# Fitting a minibinder to archaeal MobB

A lysine near the start of a helix, just past a short loop, is the landmark of this site on the target, an archaeal molybdopterin-guanine dinucleotide biosynthesis protein B (MobB) domain-containing protein. The structures and binding effects here may be plausible, but all are computed and none measured.

Target sequence: MTPPVICIVGKSKSEKTRLMEELVKELKSRGLRVGALKHHKHDDFEMDKEGKDTWKYAKAGADTVAISSPVKLAVIKNVKGEIELGEILDRYFADNDIVLADGFALSDKPRIILADSSGDIETFKRGCEVVAVVGKTGLEINDIDSIVERILGFSKR

Starting binder, 63 residues: QSLSEIEAFLRKFGPRTEKEAEQAVVVLAFDLDIDVYDPANEAEVERYRAEVLAFLARTRANQ

This is the structural model for those sequences.
């Protein structure tokens, strides 16, 4: 089954990152398996560290590199076009109870909107379901319990 | 950010009015991880606004 995804969108990058971190912590504390995903649009993305073995393998031309350990698996895969969000969820997040996505504002997925005005809400809603509004016009960003309750209520629907 | 990627974004966003064009600038900046509140980014944001307005003008001319 494709896990439910909720996108975190809005103009404030620092508040978005903080909210993502706090939501992951709280959802985990409630016993959920939580995935996190970031939409990065620049073609200059690099997660691997220069000089590492996998970095060298990738520079030599490997299309997929991976590191396997007893407790972690990391995979970096070159793609020839952006993989659709639903496919990413199906392939890589099927063992999660919920996924929080940083971005994907143009997707049709439900969203939490960081908003200080009704204009921000209108800009980022885009005809999609709104799980919560956080900021001056919504829930306090520090009221993590209320935001998580909205997430959990939405995910059970 | 390349012009073809900006155009792909704009085709998906679909702005039809000046208001929607301004919304598109804001969402595009967010999508590109550009902090619109940082004055150092003002020139870059204005460049994207120009691209968005050009897209809107082309869309209207083509009906």
């Amino acid at each position: 089954m494709t896990p439910p995804v909720i996108c975190i969108v809005g103009k404030s990058k620092s508040e978005k990152t903080r909210l993502m971190e706090e939501l992951v912590k709280e959802l985990k504390s409630r016993g959920l398996r939580v995935g996190a995903l970031k939409h990065h649009k620049h073609d200059d993305f690099e997660m691997d560290k220069e000089g590492k073995d996998t970095w060298k393998y990738a520079k030599a031309g490997a299309d997929t590199v991976a590191i396997s350990s007893p407790v972690k698996l990391a995979v970096i895969k070159n793609v020839k076009g952006e993989i659709e969000l639903g496919e990413i969820l199906d392939r890589y997040f099927a063992d999660n109870d919920i996924v929080l996505a940083d971005g994907f504002a143009l997707s049709d997925k439900p969203r939490i909107i960081l908003a200080d005005s009704s204009g921000d809400i209108e800009t980022f809603k885009r005809g999609c379901e709104v799980v919560a509004v956080v900021g001056k016009t919504g829930l306090e960003i520090n009221d993590i319990d209320s935001i998580v309750e909205r997430i959990l209520g939405f995910s059970k629907r | 950010q390349s012009l073809s990627e900006i155009e792909a974004f704009l085709r998906k966003f679909g702005p039809r009015t000046e208001k929607e064009a301004e919304q598109a600038v804001v969402v595009l900046a967010f999508d590109l991880d550009i902090d619109v509140y940082d004055p150092a980014n003002e020139a870059e944001v204005e460049r994207y606004r120009a691209e968005v307005l050009a897209f809107l003008a082309r869309t209207r001319a083509n009906q």

Every mutation is in the binder, and each mutant is built on and compared with the baseline, the best design so far.

## Phe13 to Trp, Leu32 to Glu, Tyr37 to Phe

Problem: Phe13, in the first helix, rests on target Leu106 and Arg126. Leu32 meets target His42, and loop residue Tyr37 meets target Lys11. What does changing all three do?

Solution: Predicted affinity falls, and the mutant cannot be placed reliably. No single mutation can be blamed.

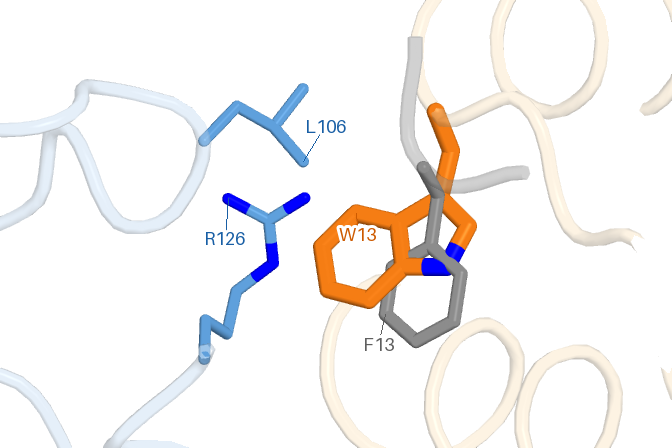
Phe13 to Trp beside target Leu106 and Arg126, with the old side chain gray, the new orange and the target blue. Dashes in these pictures mark polar contacts in a single prediction; the discussion ignores those that don't recur across predictions.

## Phe30 to Ser

Problem: Phe30, in the second helix, presses against target Val9, Gly10, Lys16, Gly103, Ala105 and Phe124. How does a small polar residue compare?

Solution: Predicted affinity rises, and this becomes the baseline. Ser30 hydrogen-bonds to target Lys16 and the Gly10 backbone while still touching Phe124. Binder Tyr37 also gains target Ser12 and Asp116. A spot lined by backbone and a charged amine probably accommodates a small hydroxyl better than a ring.

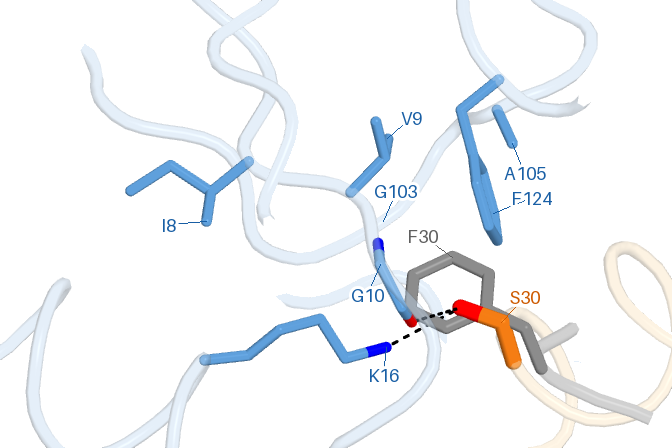
Phe30 to Ser among target Gly10, Lys16 and Phe124.

## Lys12 to Trp, Phe13 to Gln, Asp35 to Trp

Problem: Lys12 and Phe13 share target Leu106, while loop residue Asp35 touches target Lys13. What follows from moving the aromatic bulk around?

Solution: This is a far poorer predicted binder, with no dependable placement to show why.

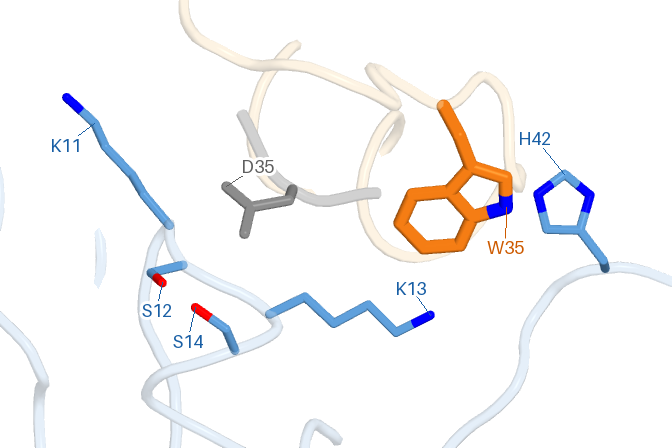
Asp35 to Trp, overlaid on the earlier design's pose, near target Lys11, Ser12 and Lys13.

## Phe13 to Gln

Problem: Phe13 covers target Leu106 and Arg126. What does an amide do there on its own?

Solution: Predicted affinity falls sharply and the binding position becomes uncertain. Glutamine presumably cannot replace the ring's nonpolar cover over the leucine and the arginine's stem.

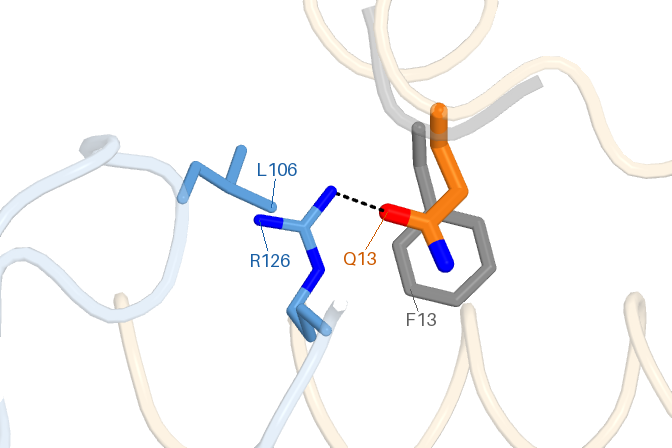
Phe13 to Gln beside target Leu106 and Arg126.

## Phe13 to Gln, Ser30 to Ile

Problem: Phe13 lies on target Leu106 and Arg126, and Ser30 bonds to target Gly10 and Lys16. What if the first turns polar and the second nonpolar?

Solution: The pair is expected to hurt badly, and no clear complex emerges. Gln13 does that alone, so isoleucine's share is unknown.

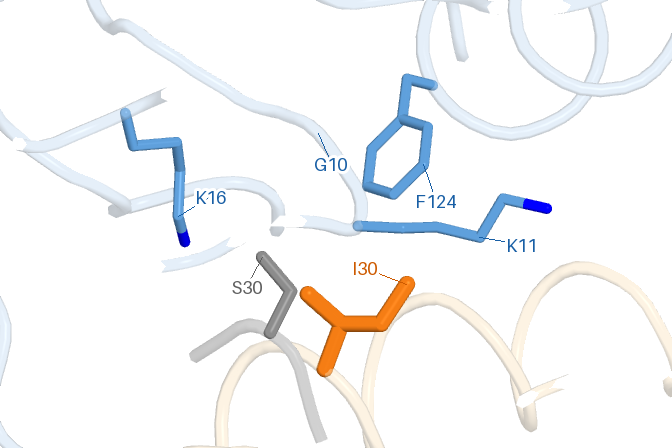
Ser30 to Ile near target Gly10, Lys16 and Phe124.

## Gln23 to Tyr, Asp31 to Tyr, Val36 to Tyr

Problem: In the second helix, Gln23 touches target Thr123 and Asp31 bonds to the backbone of target Ala105. Val36 pairs backbones with target Lys11. How do three tyrosines fare?

Solution: Predicted affinity drops steeply, leaving no trustworthy arrangement. Crowding is a possible cause.

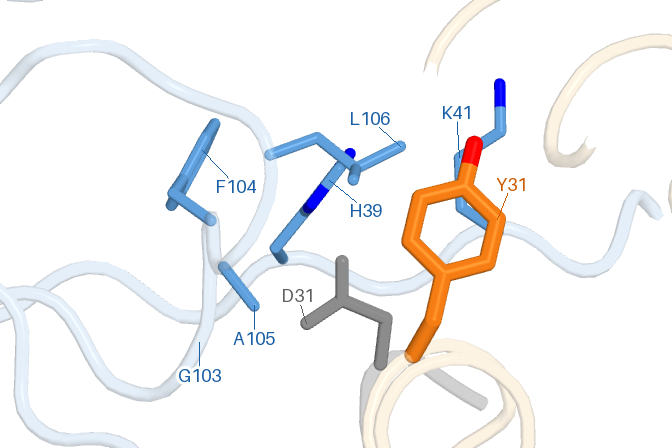
Asp31 to Tyr near target His39, Lys41 and Ala105.

## Asp31 to Glu, Asp33 to Glu

Problem: Asp31 bonds to target Ala105, and loop residue Asp33 forms salt bridges with target Lys13 and Lys38. What does lengthening both acids do?

Solution: Predicted affinity is essentially unchanged, and the baseline stays. Glu31 adds target His39 and Lys41, but Glu33 loses the Lys13 salt bridge. Binder Tyr37 trades target Ser12 and Asp116 for a hydrogen bond to Lys11. Gains and losses may cancel.

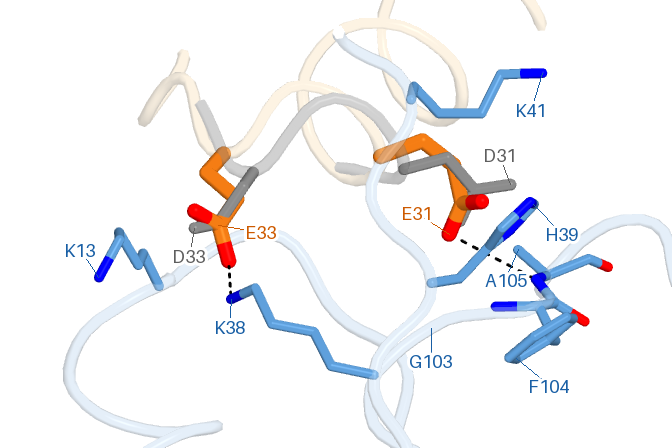
Asp31 to Glu and Asp33 to Glu with target Lys13, Lys38, His39 and Ala105.

## Ser30 to Leu

Problem: Ser30 sits against target Gly10, Lys16 and Phe124. How does leucine behave here?

Solution: It makes a much poorer predicted binder, without a settled position. Like the original phenylalanine, leucine is bulky and lacks a hydroxyl, suggesting that small size or polarity matters.

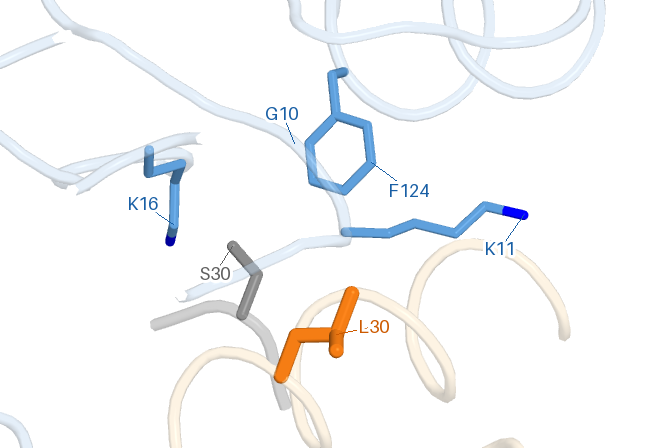
Ser30 to Leu near target Gly10, Lys16 and Phe124.

## Lys12 to Tyr, Asp35 to Glu, Glu44 to Ala

Problem: Lys12 touches target Leu106 and Asp35 touches target Lys13. Glu44, in the third helix, has no lasting partner on the target. What is their combined effect?

Solution: Predicted affinity falls a long way. The modelled complex is too uncertain to explain the loss.

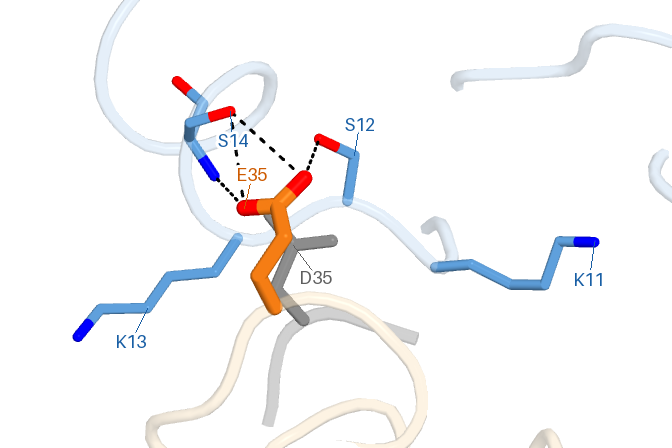
Asp35 to Glu near target Lys11, Ser12 and Lys13.

## Phe13 to Glu, Val26 to Arg, Val36 to Glu

Problem: Phe13 covers target Leu106 and Arg126. Val26 nestles among target Lys11, Thr123 and Phe124, and Val36 also meets that lysine. What happens when all become charged?

Solution: These mutations are expected to hurt greatly, and no reliable fit appears. Putting charges into nonpolar contacts is a likely cost.

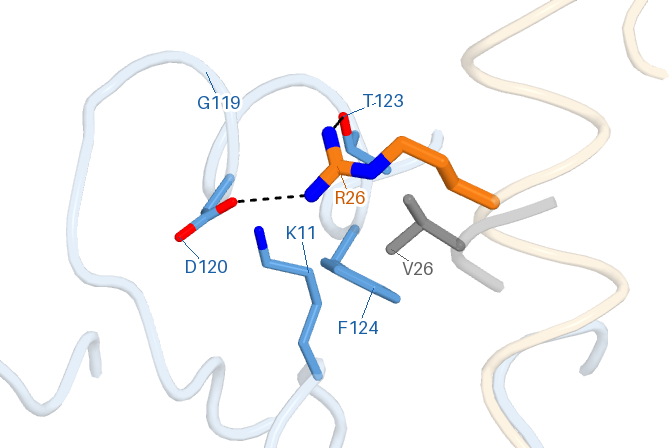
Val26 to Arg near target Lys11, Thr123 and Phe124.

## Lys12 to Gln, Ala29 to Gly, Asp31 to Glu

Problem: Lys12 touches target Leu106, Ala29 makes no consistent contact, and Asp31 bonds to target Ala105. How does this combination compare?

Solution: It is a better predicted binder and the new baseline. Gln12 keeps Leu106 and Gly29 stays clear of the target. Glu31 hydrogen-bonds to target His39 and the Phe104 and Ala105 backbone, though binder Ser30 loses its side-chain hydrogen bonds. Glutamate's reach may help, but it brought no gain alongside Glu33, so the credit belongs to the set.

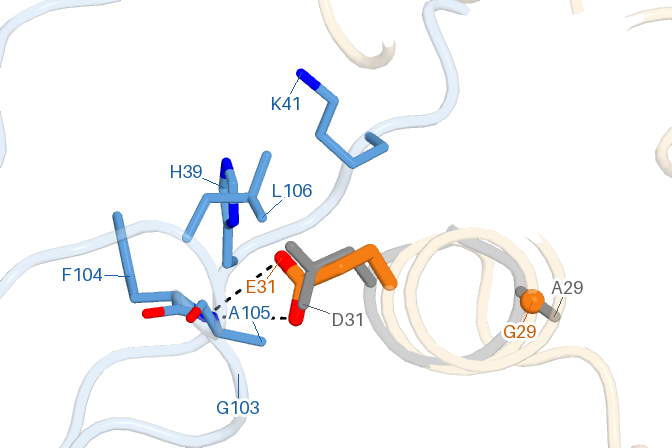
Asp31 to Glu and Ala29 to Gly near target His39, Phe104 and Ala105.

## Glu5 to Asp, Asp33 to Asn, Tyr37 to Val

Problem: Glu5 lies near the like-charged target Asp43, Asp33 pairs with target Lys38, and Tyr37 leans on target Lys11. What do these replacements bring?

Solution: Predicted affinity falls heavily, with no convincing placement. Asparagine cannot form the salt bridge, which may contribute.

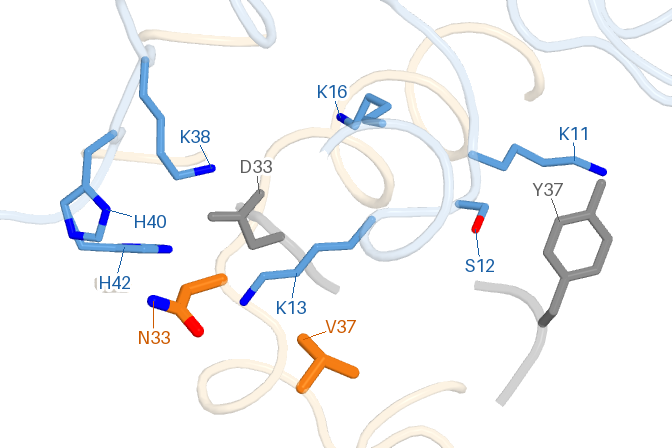
Asp33 to Asn and Tyr37 to Val near target Lys11, Lys13 and Lys38.

## Tyr37 to Ala, Glu42 to Lys

Problem: Tyr37 leans on target Lys11, while the binder's Glu42, in the third helix, has no regular target contact. What comes of trimming one and reversing the other's charge?

Solution: The pair is expected to help and is carried forward. Neither new residue holds a contact with the target, so the interface offers no explanation.

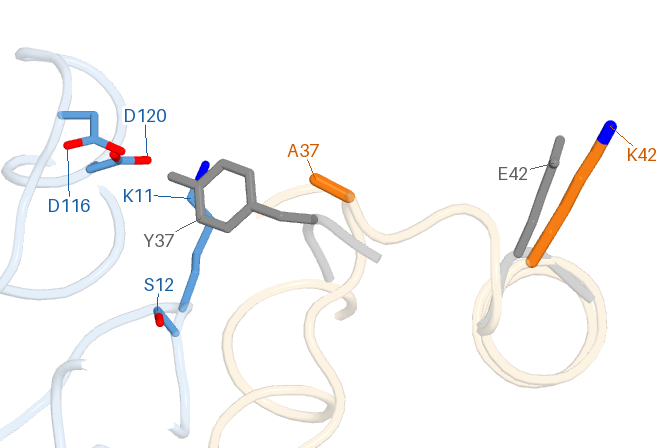
Tyr37 to Ala and Glu42 to Lys, with target Lys11, Ser12, Asp116 and Asp120.

## Val27 to Gln, Ser30 to Ile, Asp33 to Asn

Problem: Val27 and Ser30 both touch target Phe124, and Asp33 pairs with target Lys38. How does the mutant fare?

Solution: It is a far poorer predicted binder whose position is unresolved. Bulk at 30 and lost charge at 33 both echo earlier losses, but neither is isolated here.

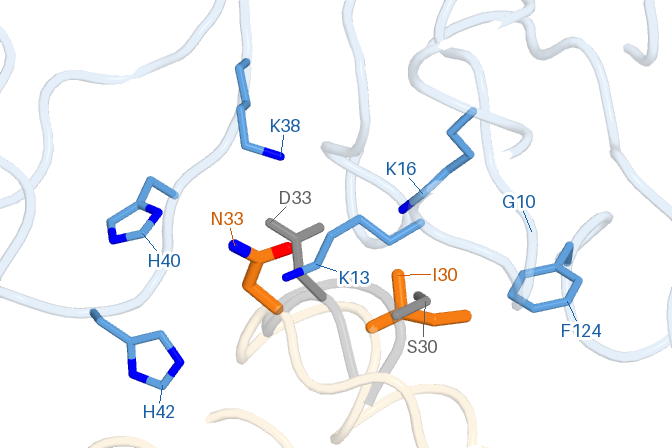
Ser30 to Ile and Asp33 to Asn near target Lys16, Lys38 and Phe124.

## Ala37 to Asp, Tyr48 to His, Thr59 to Ser

Problem: Neither Ala37 in the loop nor Tyr48 and Thr59 in the third helix engage the target steadily. What does changing them do?

Solution: Predicted affinity rises, giving a new baseline. Asp37 forms a salt bridge with target Lys11, which binder Asp35 now touches too. His48 and Ser59 remain off the interface. Charge pairing is the likeliest reason, though it is not tested alone.

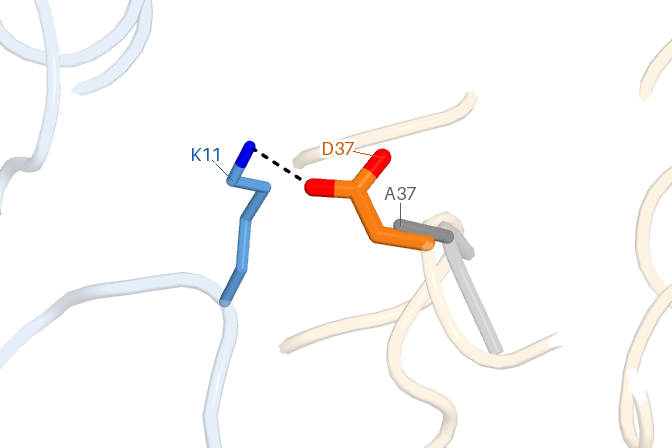
Ala37 to Asp beside target Lys11.

## Phe13 to His, Lys19 to Ile, Asp35 to Glu

Problem: Phe13 covers target Leu106 and Arg126, Lys19 forms a salt bridge with target Glu122, and Asp35 touches target Lys11. What is the net effect?

Solution: Predicted affinity falls. His13 keeps Leu106 and hydrogen-bonds to Arg126, and Glu35 shifts to target Ser12, Lys13 and Ser14, but Ile19 loses Glu122. The missing salt bridge and more polar ring may outweigh the new bonds.

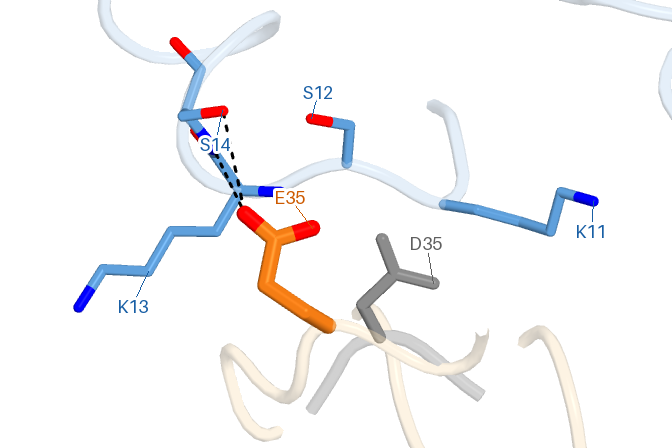
Asp35 to Glu along target Lys11, Ser12, Lys13 and Ser14.

## Phe13 to Trp, Glu31 to Asp, Leu32 to Phe

Problem: Phe13 covers target Leu106 and Arg126, Glu31 bonds to target His39, Phe104 and Ala105, and Leu32 rests on target Lys41 and His42. How do larger rings and a shorter acid compare?

Solution: Together they are expected to hurt severely. Both rings keep the old partners, and binder Ser30 regains its side-chain bonds. Asp31 holds His39 and touches Lys41 but loses the Phe104 and Ala105 backbone. That loss may matter, as may the added bulk.

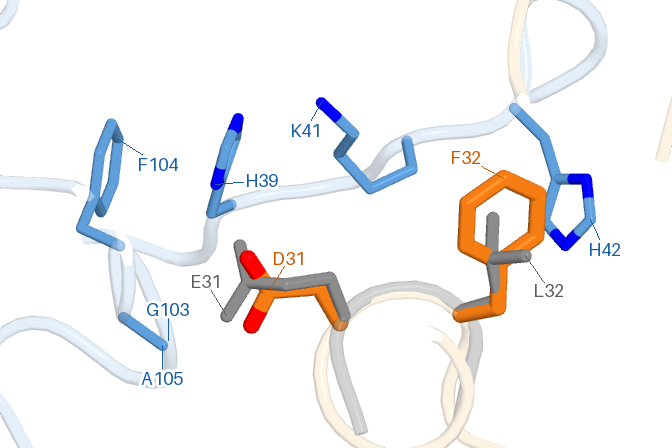
Glu31 to Asp and Leu32 to Phe near target His39, Lys41, His42 and Ala105.

## What the predictions favor

The best design carries Gln12, Gly29, Ser30, Glu31, Asp37, Lys42, His48 and Ser59. It is a far better predicted binder than the start, with a confidently modelled interface.

Final binder: QSLSEIEAFLRQFGPRTEKEAEQAVVVLGSELDIDVDDPANKAEVERHRAEVLAFLARSRANQ

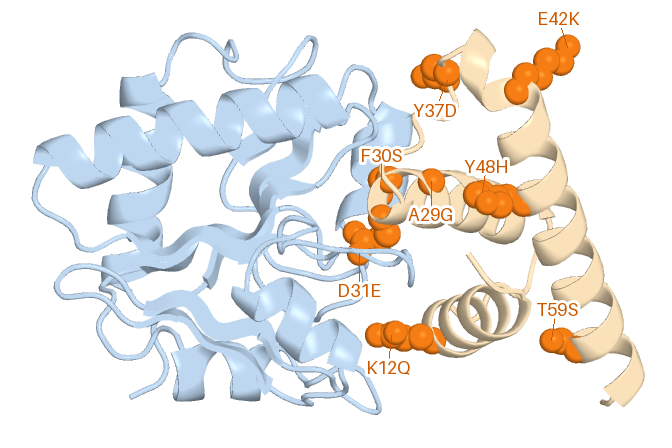
The final complex, target pale blue and binder pale orange, with side chains that differ from the start as orange spheres.

The clearest preferences are for phenylalanine at binder position 13, over target Leu106 and Arg126, and a small, polar serine at 30, beside target Lys16. Valines at 26 and 27 complete the packing on target Phe124.

Evidence from combined mutations also favors charge matching: glutamate at 31 for target His39 and the Phe104 and Ala105 backbone, acids at 33 and 37 for target Lys38 and Lys11, and lysine at 19 for target Glu122. The predictions argue against a polar residue at 13, a bulky nonpolar one at 30 and, less certainly, added aromatic bulk or broken salt bridges.